Reading a lectin-domain surface: a phenylalanine, an arginine and two aspartates

One loop phenylalanine gives this binding site its character: five different side chains of the starting binder gather against it. It belongs to a Ricin B lectin domain-containing protein from leotiomyceta, a group of fungi, and the binder is a 65-residue minibinder. Everything said here about structure and binding is computed from predictions; none of it has been tested in the laboratory.

Target sequence: MFASTFLLVALVTLGLAQNDTDTSKIRRVYLTSNVNTKFVVTAGGTTAGSSLVVQTLSEKPEQQWLLQDGASTLQLADTTLCIDGGAQSNWKDMGTLSLAECEEGKEAQQWTVMEDGRIALTASNPQQCLDLVFMRAVENNAVGLYSCAGLGNTGAADKGINWPIVDVEAP

Starting binder sequence: NLSDEELSEIFNELHDEFADLVAQGASKEALKKVFAKMETAIDALEDPSPDITKKFFQAKIVVNQ

Computed backbone of the complex, before any changes:
């Protein structure tokens, strides 16, 4: 008799969660660099204004991001902080990135997670992508903006703007 | 008479010096000295790779800021 009660409660909670989110899924991920996939996008700190860098994958919280394919924010897991492109004047080659409080509808925090490995700042024109600055996969090297066209109009073949996504495995 | 492979190695060493100086907050004068050496190396390349070309262009943006 009591086993049925546990089953009903579990089914109700699962059903409610699935009904409102059936077409989009938030993923918890590492953003690996196509220059060297041992390096991942890492928050330089856990406060607003913190820089974005790469570090070797260590599975620490500062390396774990919440996103979905297509239209997405890039939220640092377990925080209220999002990757922010700053003012429109910063939406250019070598533009800097920082963490800021997530704000619904803020264009500086709206990205397009593309199937080919590029991550574009959606409202930018010319379109700007998440970039490994200087093509350097070394500890604490900056992550910034660079044209989604890539060097020489090579698009996703520009390894610096290409980020193979790896799902974080559940503990 | 250096090959493109040897010139590319020289360029990448100079670029690493440049990037380290940027991270250390080095003066614009120090950055320009290394950039000039990078420019000499890339100008000597017959067929510079896309990676070297992007590194050079990004360094040029930094030097001109």

The phenylalanine is the target's F134. In the starting model, the binder's H15, F18 and A19 on helix 1, and Q58 and V62 on helix 3, all pack against it. Beside it is the target's R136, which forms salt bridges with the binder's D16 and D20. Further along, two target acids, D131 and D158, share a salt-bridge partner in the binder's K54. The target's M94, M135, Y146 and L151 supply more surface for packing. Each variant below changes the parent, meaning the best design so far. Try to guess each outcome before reading on.

What happens with K54W? In the parent, here the starting design, K54 on helix 3 bridges the target's D131 and D158 and packs on M135, Y146, L151 and D158.

Result: The variant is expected to be a much weaker binder, and the parent stays. The model no longer settles on a clear way for the two proteins to sit together, so there are no new contacts to read. A likely reason is that tryptophan is bulky and has no positive charge to offer two acids.

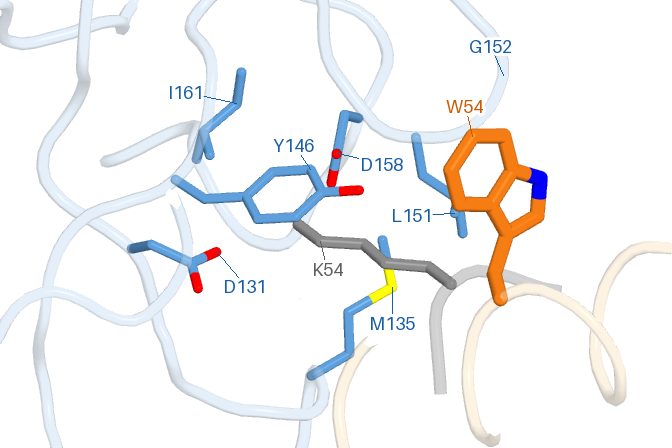
Close-up of K54W, with the old side chain gray, the new one orange and the target's residues blue, including D131, M135, Y146, L151 and D158. Dashes in these pictures mark polar contacts in a single prediction; the description keeps to bonds found in a majority of the models.

What does A59S do? A59, on helix 3, makes only slight contact with the target's F134.

Result: This replacement is expected to give a stronger binder, and it is carried forward. S59 touches F134 as lightly as alanine did, so the contacts do not explain the gain.

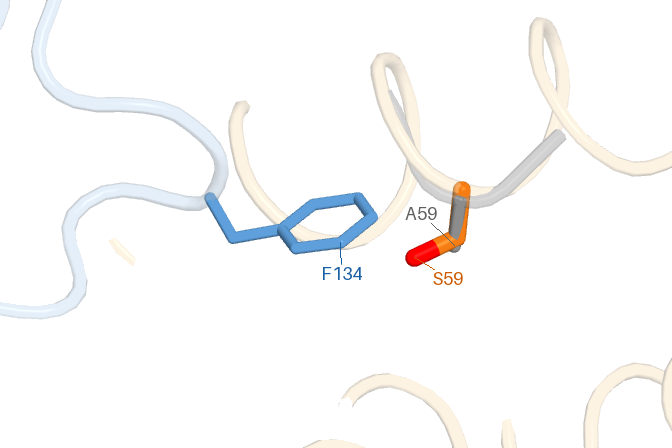
Close-up of A59S beside the target's F134.

Could a smaller greasy side chain serve at position 54? K54L is tried on the parent that now carries S59. The lysine still has its salt bridges to D131 and D158 and its packing on M135, Y146, L151 and D158.

Result: Predicted binding is much weaker, and the replacement is dropped. Again no dependable arrangement emerges. Leucine is smaller than tryptophan but equally uncharged, which suggests that the missing charge matters more than bulk alone.

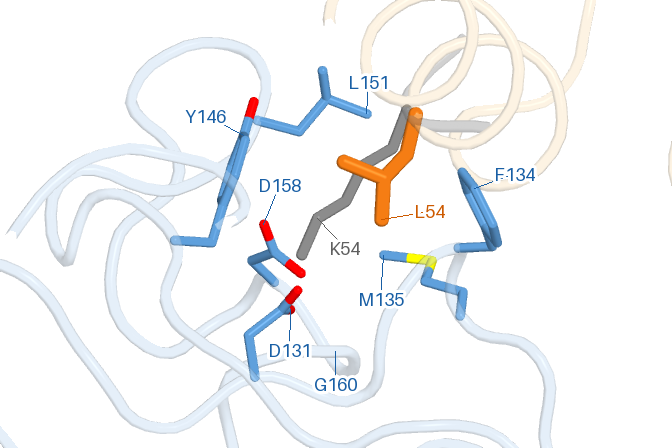
Close-up of K54L, with target residues including D131, M135, Y146, L151 and D158.

How does H15N fare? H15, on helix 1, packs on the target's F134 and R136.

Result: The variant is expected to be a stronger binder and becomes the parent. N15 itself only grazes F134 and R136. Elsewhere, the side chain of K55 gains a hydrogen bond to the backbone of F134, while V62 loses its packing there. One possible reason is that histidine can carry a positive charge, which would be unwelcome beside R136, whereas asparagine is neutral.

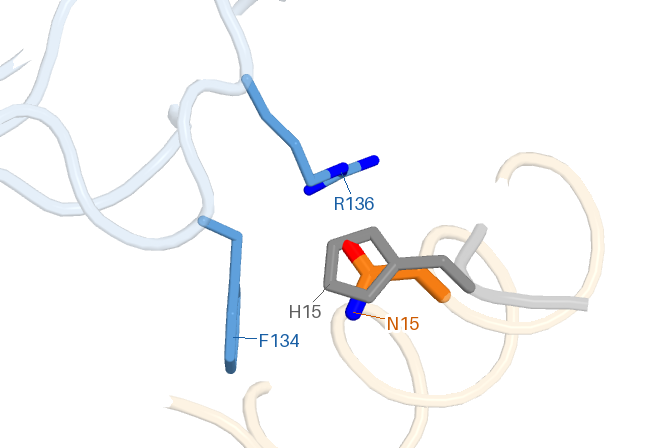
Close-up of H15N, with the target's F134 and R136.

What if the charge at position 54 is reversed, as in K54E? The lysine's contacts are unchanged: salt bridges to D131 and D158, and packing on M135, Y146, L151 and D158.

Result: A much weaker binder is expected, and lysine is kept. The model finds no trustworthy placement. Glutamate would bring a negative charge towards two negative target residues, so repulsion is the probable cause.

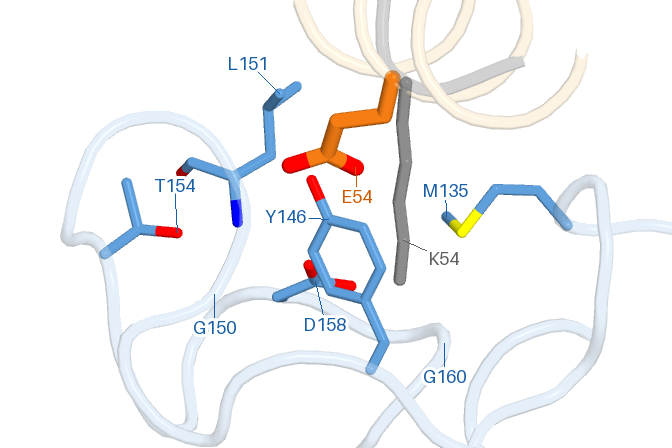
Close-up of K54E, laid onto the earlier design's pose, with target residues including M135, Y146, L151 and D158.

Next come four replacements together: A19G/A23M/D51E/F57K. In the parent, A19 packs on F134 and R136, A23 has no steady contact, D51 lightly touches M135, and F57 packs on L151. What is the net effect?

Result: The combination is expected to be a stronger binder, and all four replacements are carried forward. The backbone of G19 now hydrogen-bonds to R136, M23 packs on N140 and N141, E51 packs on M135, and K57 forms a salt bridge with D93. The side chain of N15 gains a hydrogen bond to the backbone of F134, and V22 and V62 pack on that residue. In exchange, T53 loses its packing on L151, and K55 loses both its hydrogen bond and its packing at F134. The new contacts outnumber the lost ones, but nothing here shows which replacement deserves the credit.

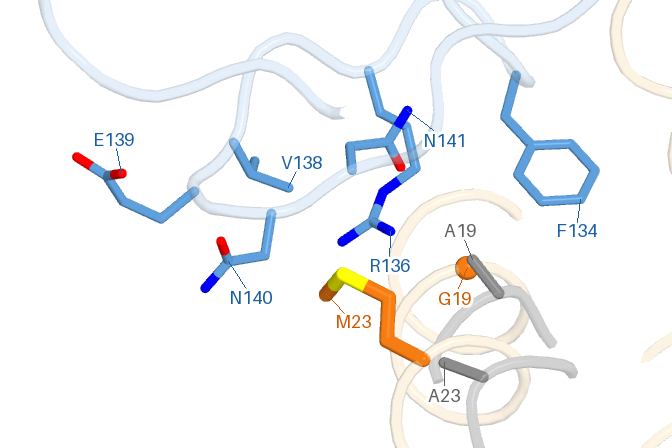
Close-up of A23M and A19G, with target residues including F134, R136, N140 and N141.

Now G19M/E51A/K57M/S59I. The parent has the G19 backbone bond to R136, E51 packing on M135, the K57 salt bridge to D93, and S59 barely reaching F134. Does a greasier set of side chains help?

Result: It is expected to be a much weaker binder, and the parent stands. M19 packs on F134 and R136, M57 on L151 and I59 on F134, while A51 only brushes M135. T53 and K55 also regain packing, on L151 and F134. But N15 loses its hydrogen bond, D20 its salt bridge to R136, and V22 its packing. Extra greasy contact apparently does not repay the lost polar ones, though the four effects cannot be separated.

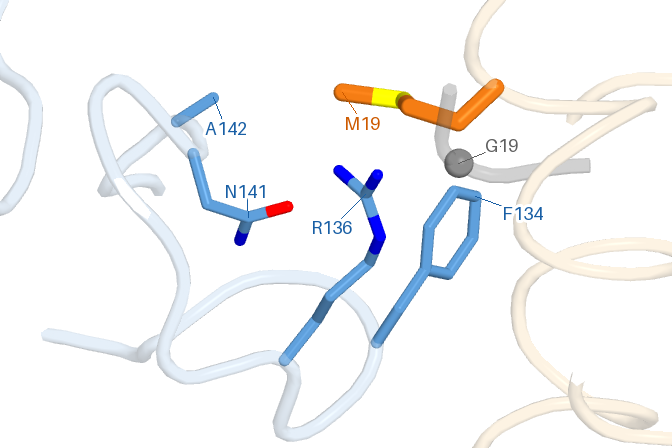
Close-up of G19M, with target residues including F134, R136 and N141.

Does E51 need its charge? E51V tests this helix 3 position alone, where glutamate packs on the target's M135.

Result: Predicted binding is about the same, so the parent is kept. V51 makes light contact with M135 and L151. Since the glutamate packs on an uncharged methionine, its charge probably counts for little here.

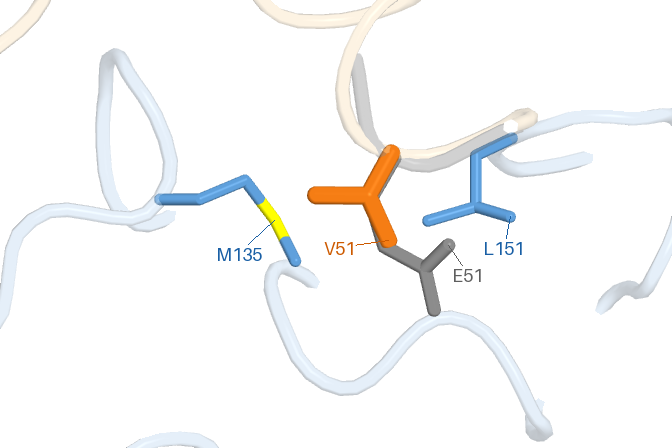
Close-up of E51V, with the target's M135 and L151.

Can the aromatic ring at position 18 be spared? F18V replaces a helix 1 residue that packs on F134.

Result: The variant is expected to bind about as well as the parent, which is retained. V18 still packs on F134. Both side chains are hydrophobic, and that shared property may be enough.

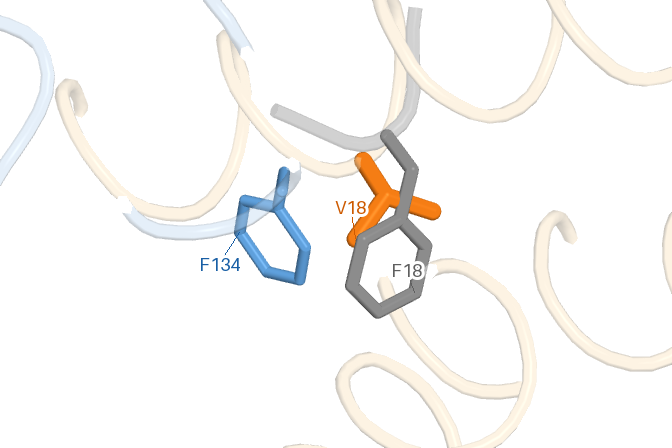
Close-up of F18V beside the target's F134.

What about F18Y/G19A/M23G/I61H? Before the change, F18 packs on F134, the G19 backbone bonds to R136, M23 packs on N140 and N141, and I61 packs on M94.

Result: A weaker binder is expected, and none of the four is adopted. Y18 still packs on F134, A19 packs on F134 and R136, and H61 keeps M94 while its side chain adds a hydrogen bond to the backbone of D93. G23, however, has no steady contact, and the N15 hydrogen bond and the V22 packing, both at F134, disappear. These losses may outweigh the gains, but no single replacement can be blamed.

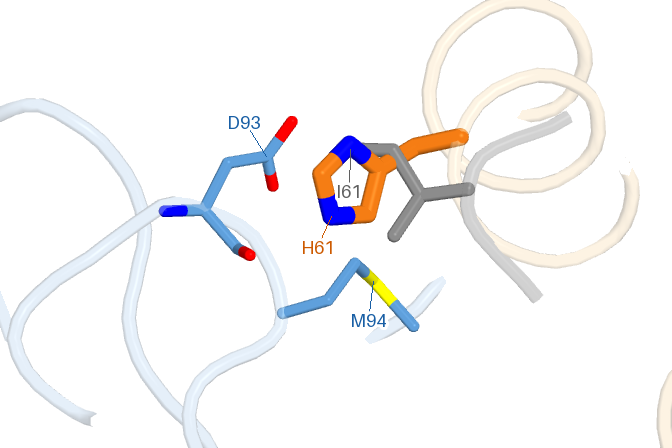
Close-up of I61H, with the target's D93 and M94.

Consider N15S/D16E/D20Y/K54D. The parent's N15 side chain hydrogen-bonds to the backbone of F134, D16 and D20 form salt bridges with R136, and K54 does so with D131 and D158 while packing around them.

Result: Much weaker binding is predicted, and the parent remains. No reliable pose is found. Aspartate at 54 would face two acids, as glutamate did in K54E, so repulsion probably contributes; the other three shares are unknown.

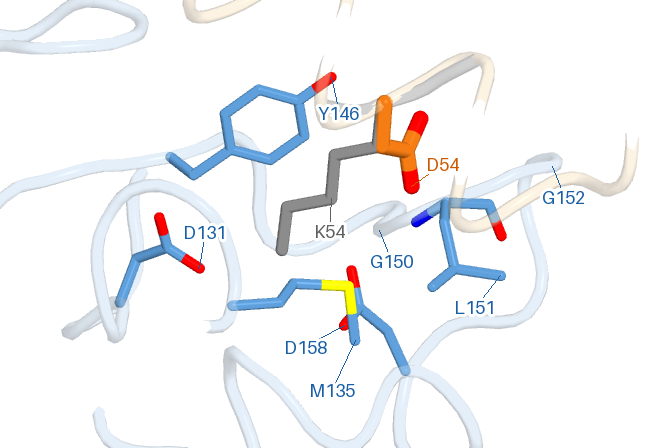
Close-up of K54D, laid onto the earlier design's pose, with target residues including D131, M135, Y146, L151 and D158.

Would a small polar residue do better at that position? K54T removes the same two salt bridges and the packing on M135, Y146, L151 and D158.

Result: It is expected to be a weaker binder, so lysine stays. This time a pose is modelled, but T54 packs only on Y146, and K57 loses its salt bridge to D93. Threonine is shorter than lysine and uncharged, which fits the loss.

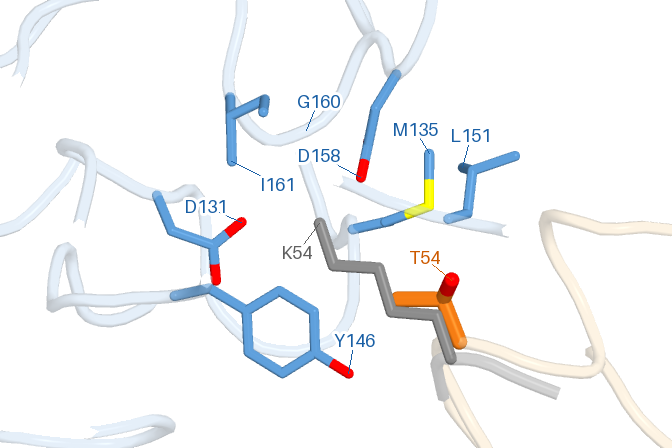
Close-up of K54T, with target residues including D131, M135, Y146, L151 and D158.

Can arginine take over from glutamine in Q58R? Q58, on helix 3, packs on M94, F134 and Y146, and its side chain hydrogen-bonds to D131 and to the backbone of F134.

Result: The prediction is a much weaker binder, and Q58 is kept. No convincing arrangement is found. An opposite charge near D131 might have seemed helpful, so arginine's greater size is the likelier problem.

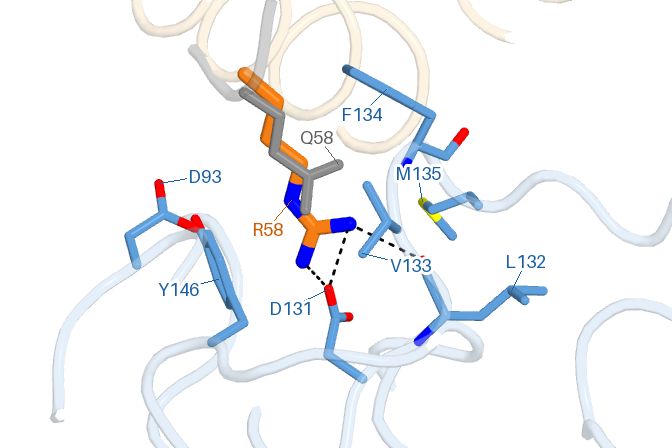
Close-up of Q58R, with target residues including D131, F134, M135 and Y146.

Does the length of the acid matter in D20E? D20, on helix 1, forms a salt bridge with the target's R136.

Result: The variant is expected to be an equally strong binder, and the parent is unchanged. E20 makes the same salt bridge, presumably because the negative charge is preserved.

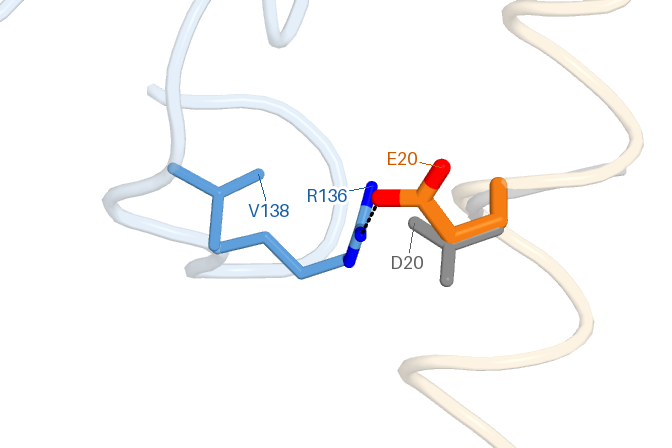
Close-up of D20E, with the target's R136 and V138.

How much does the salt bridge from K57 to the target's D93 contribute? K57S removes it.

Result: Binding is predicted to be about the same, and the parent is retained. S57 only skims Y146. The salt bridge seems to add little, perhaps because it sits in a water-exposed spot.

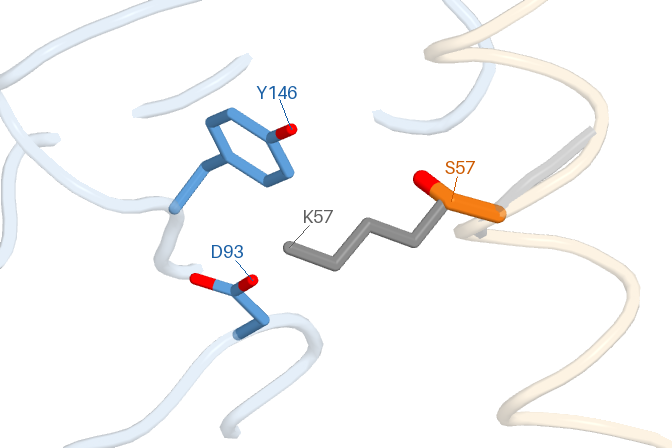
Close-up of K57S, with the target's D93 and Y146.

What becomes of N15G/D16N/F18I/P50T? The parent's N15 side chain bonds to the backbone of F134, D16 pairs with R136, F18 packs on F134, and P50 packs on L151.

Result: It is expected to be a far weaker binder and is set aside. The model offers no firm pose. Losing the negative charge of D16 opposite R136 is a plausible contributor, but the four replacements were not tested apart.

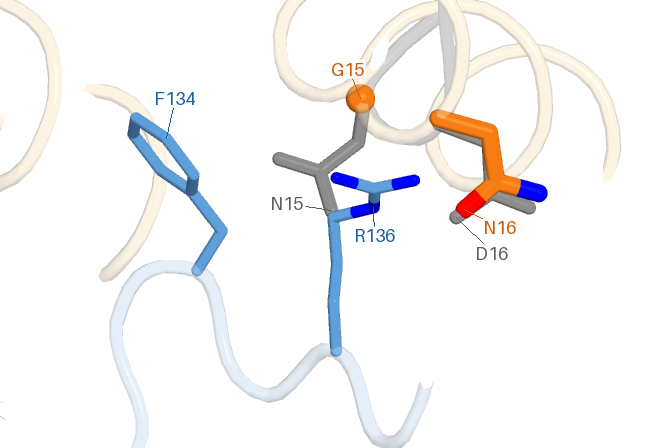
Close-up of D16N and N15G, laid onto the earlier design's pose, with the target's F134 and R136.

And N15Q/F18M/E51Q/Q58L? N15 and Q58 both use their side chains to hydrogen-bond to the backbone of F134, and Q58 also bonds to D131 and packs on M94, F134 and Y146. F18 packs on F134, and E51 on M135.

Result: Much weaker binding is expected, and the parent holds. L58 packs on the same three residues but makes no hydrogen bonds. Q15 packs on F134, M18 hardly meets it, and Q51 still packs on M135. V22 and K55 lose packing on F134 and M135. The missing hydrogen bonds of Q58 are a reasonable suspect, though not an isolated one.

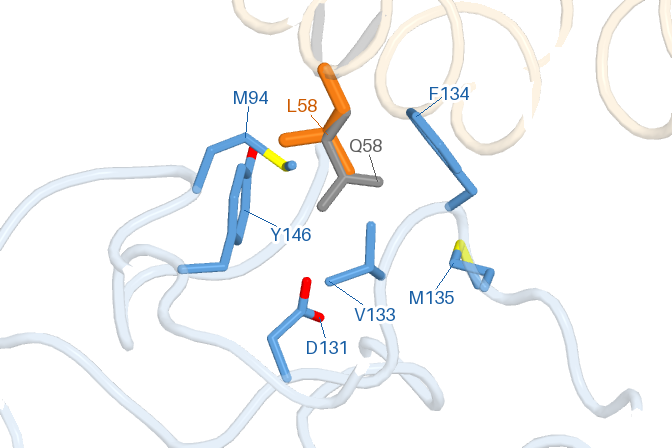
Close-up of Q58L, with target residues including M94, D131, F134 and Y146.

Finally for position 57, what does K57N do to the residue that pairs with D93?

Result: The variant is expected to be neither stronger nor weaker, and the parent stays. N57 has no steady contact with the target. This agrees with K57S: the salt bridge to D93 appears dispensable.

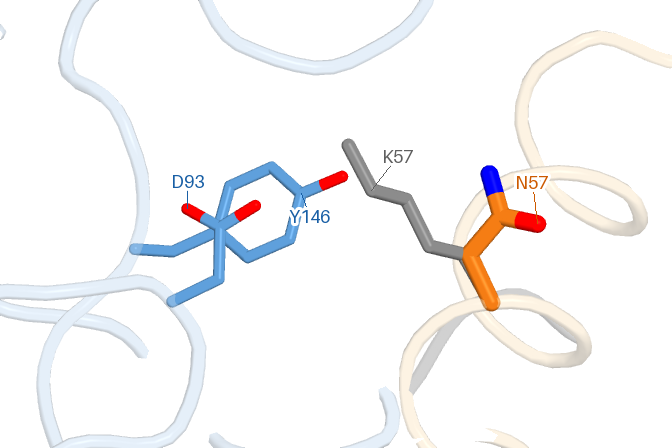
Close-up of K57N, with the target's D93 and Y146.

The best design is therefore the parent carrying H15N, A19G, A23M, D51E, F57K and A59S. It is expected to be a far stronger binder than the starting design.

Final binder sequence: NLSDEELSEIFNELNDEFGDLVMQGASKEALKKVFAKMETAIDALEDPSPEITKKFKQSKIVVNQ

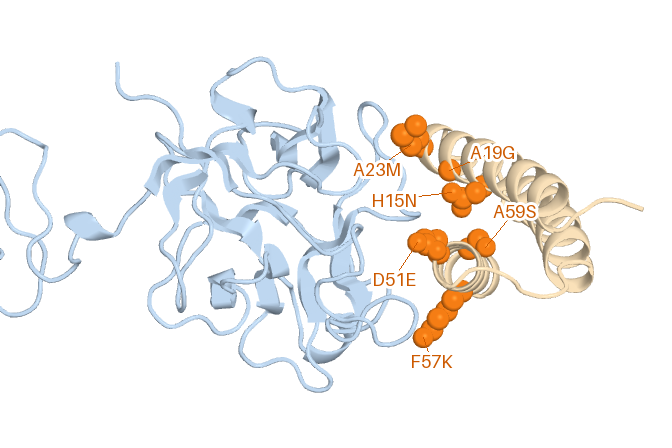
The whole final complex, with the target pale blue, the binder pale orange, and the side chains that differ from the start shown as orange spheres.

What does this target want from a binder? The predictions favor a lysine at position 54, facing D131 and D158. Every replacement tried there alone is predicted to weaken binding, whether aromatic, greasy, acidic or small and polar. They also favor glutamine at 58, which combines packing with hydrogen bonds; arginine fails alone, and leucine appears only in a failing combination. Opposite R136, acids suit positions 16 and 20. Glutamate works as well as aspartate at 20, while position 16 was changed only within losing groups. Against F134, position 18 calls for a hydrophobic side chain, and valine serves as well as phenylalanine. Asparagine is preferred to histidine at 15, and serine to alanine at 59, the latter for reasons the contacts leave open. G19 and M23 arrived in a favorable group, so their individual worth is uncertain. Positions 51 and 57 look tolerant, since single replacements there change little. The things to avoid are a negative or uncharged residue at 54, an oversized one at 58, and trading the polar contacts around F134 and R136 for extra grease.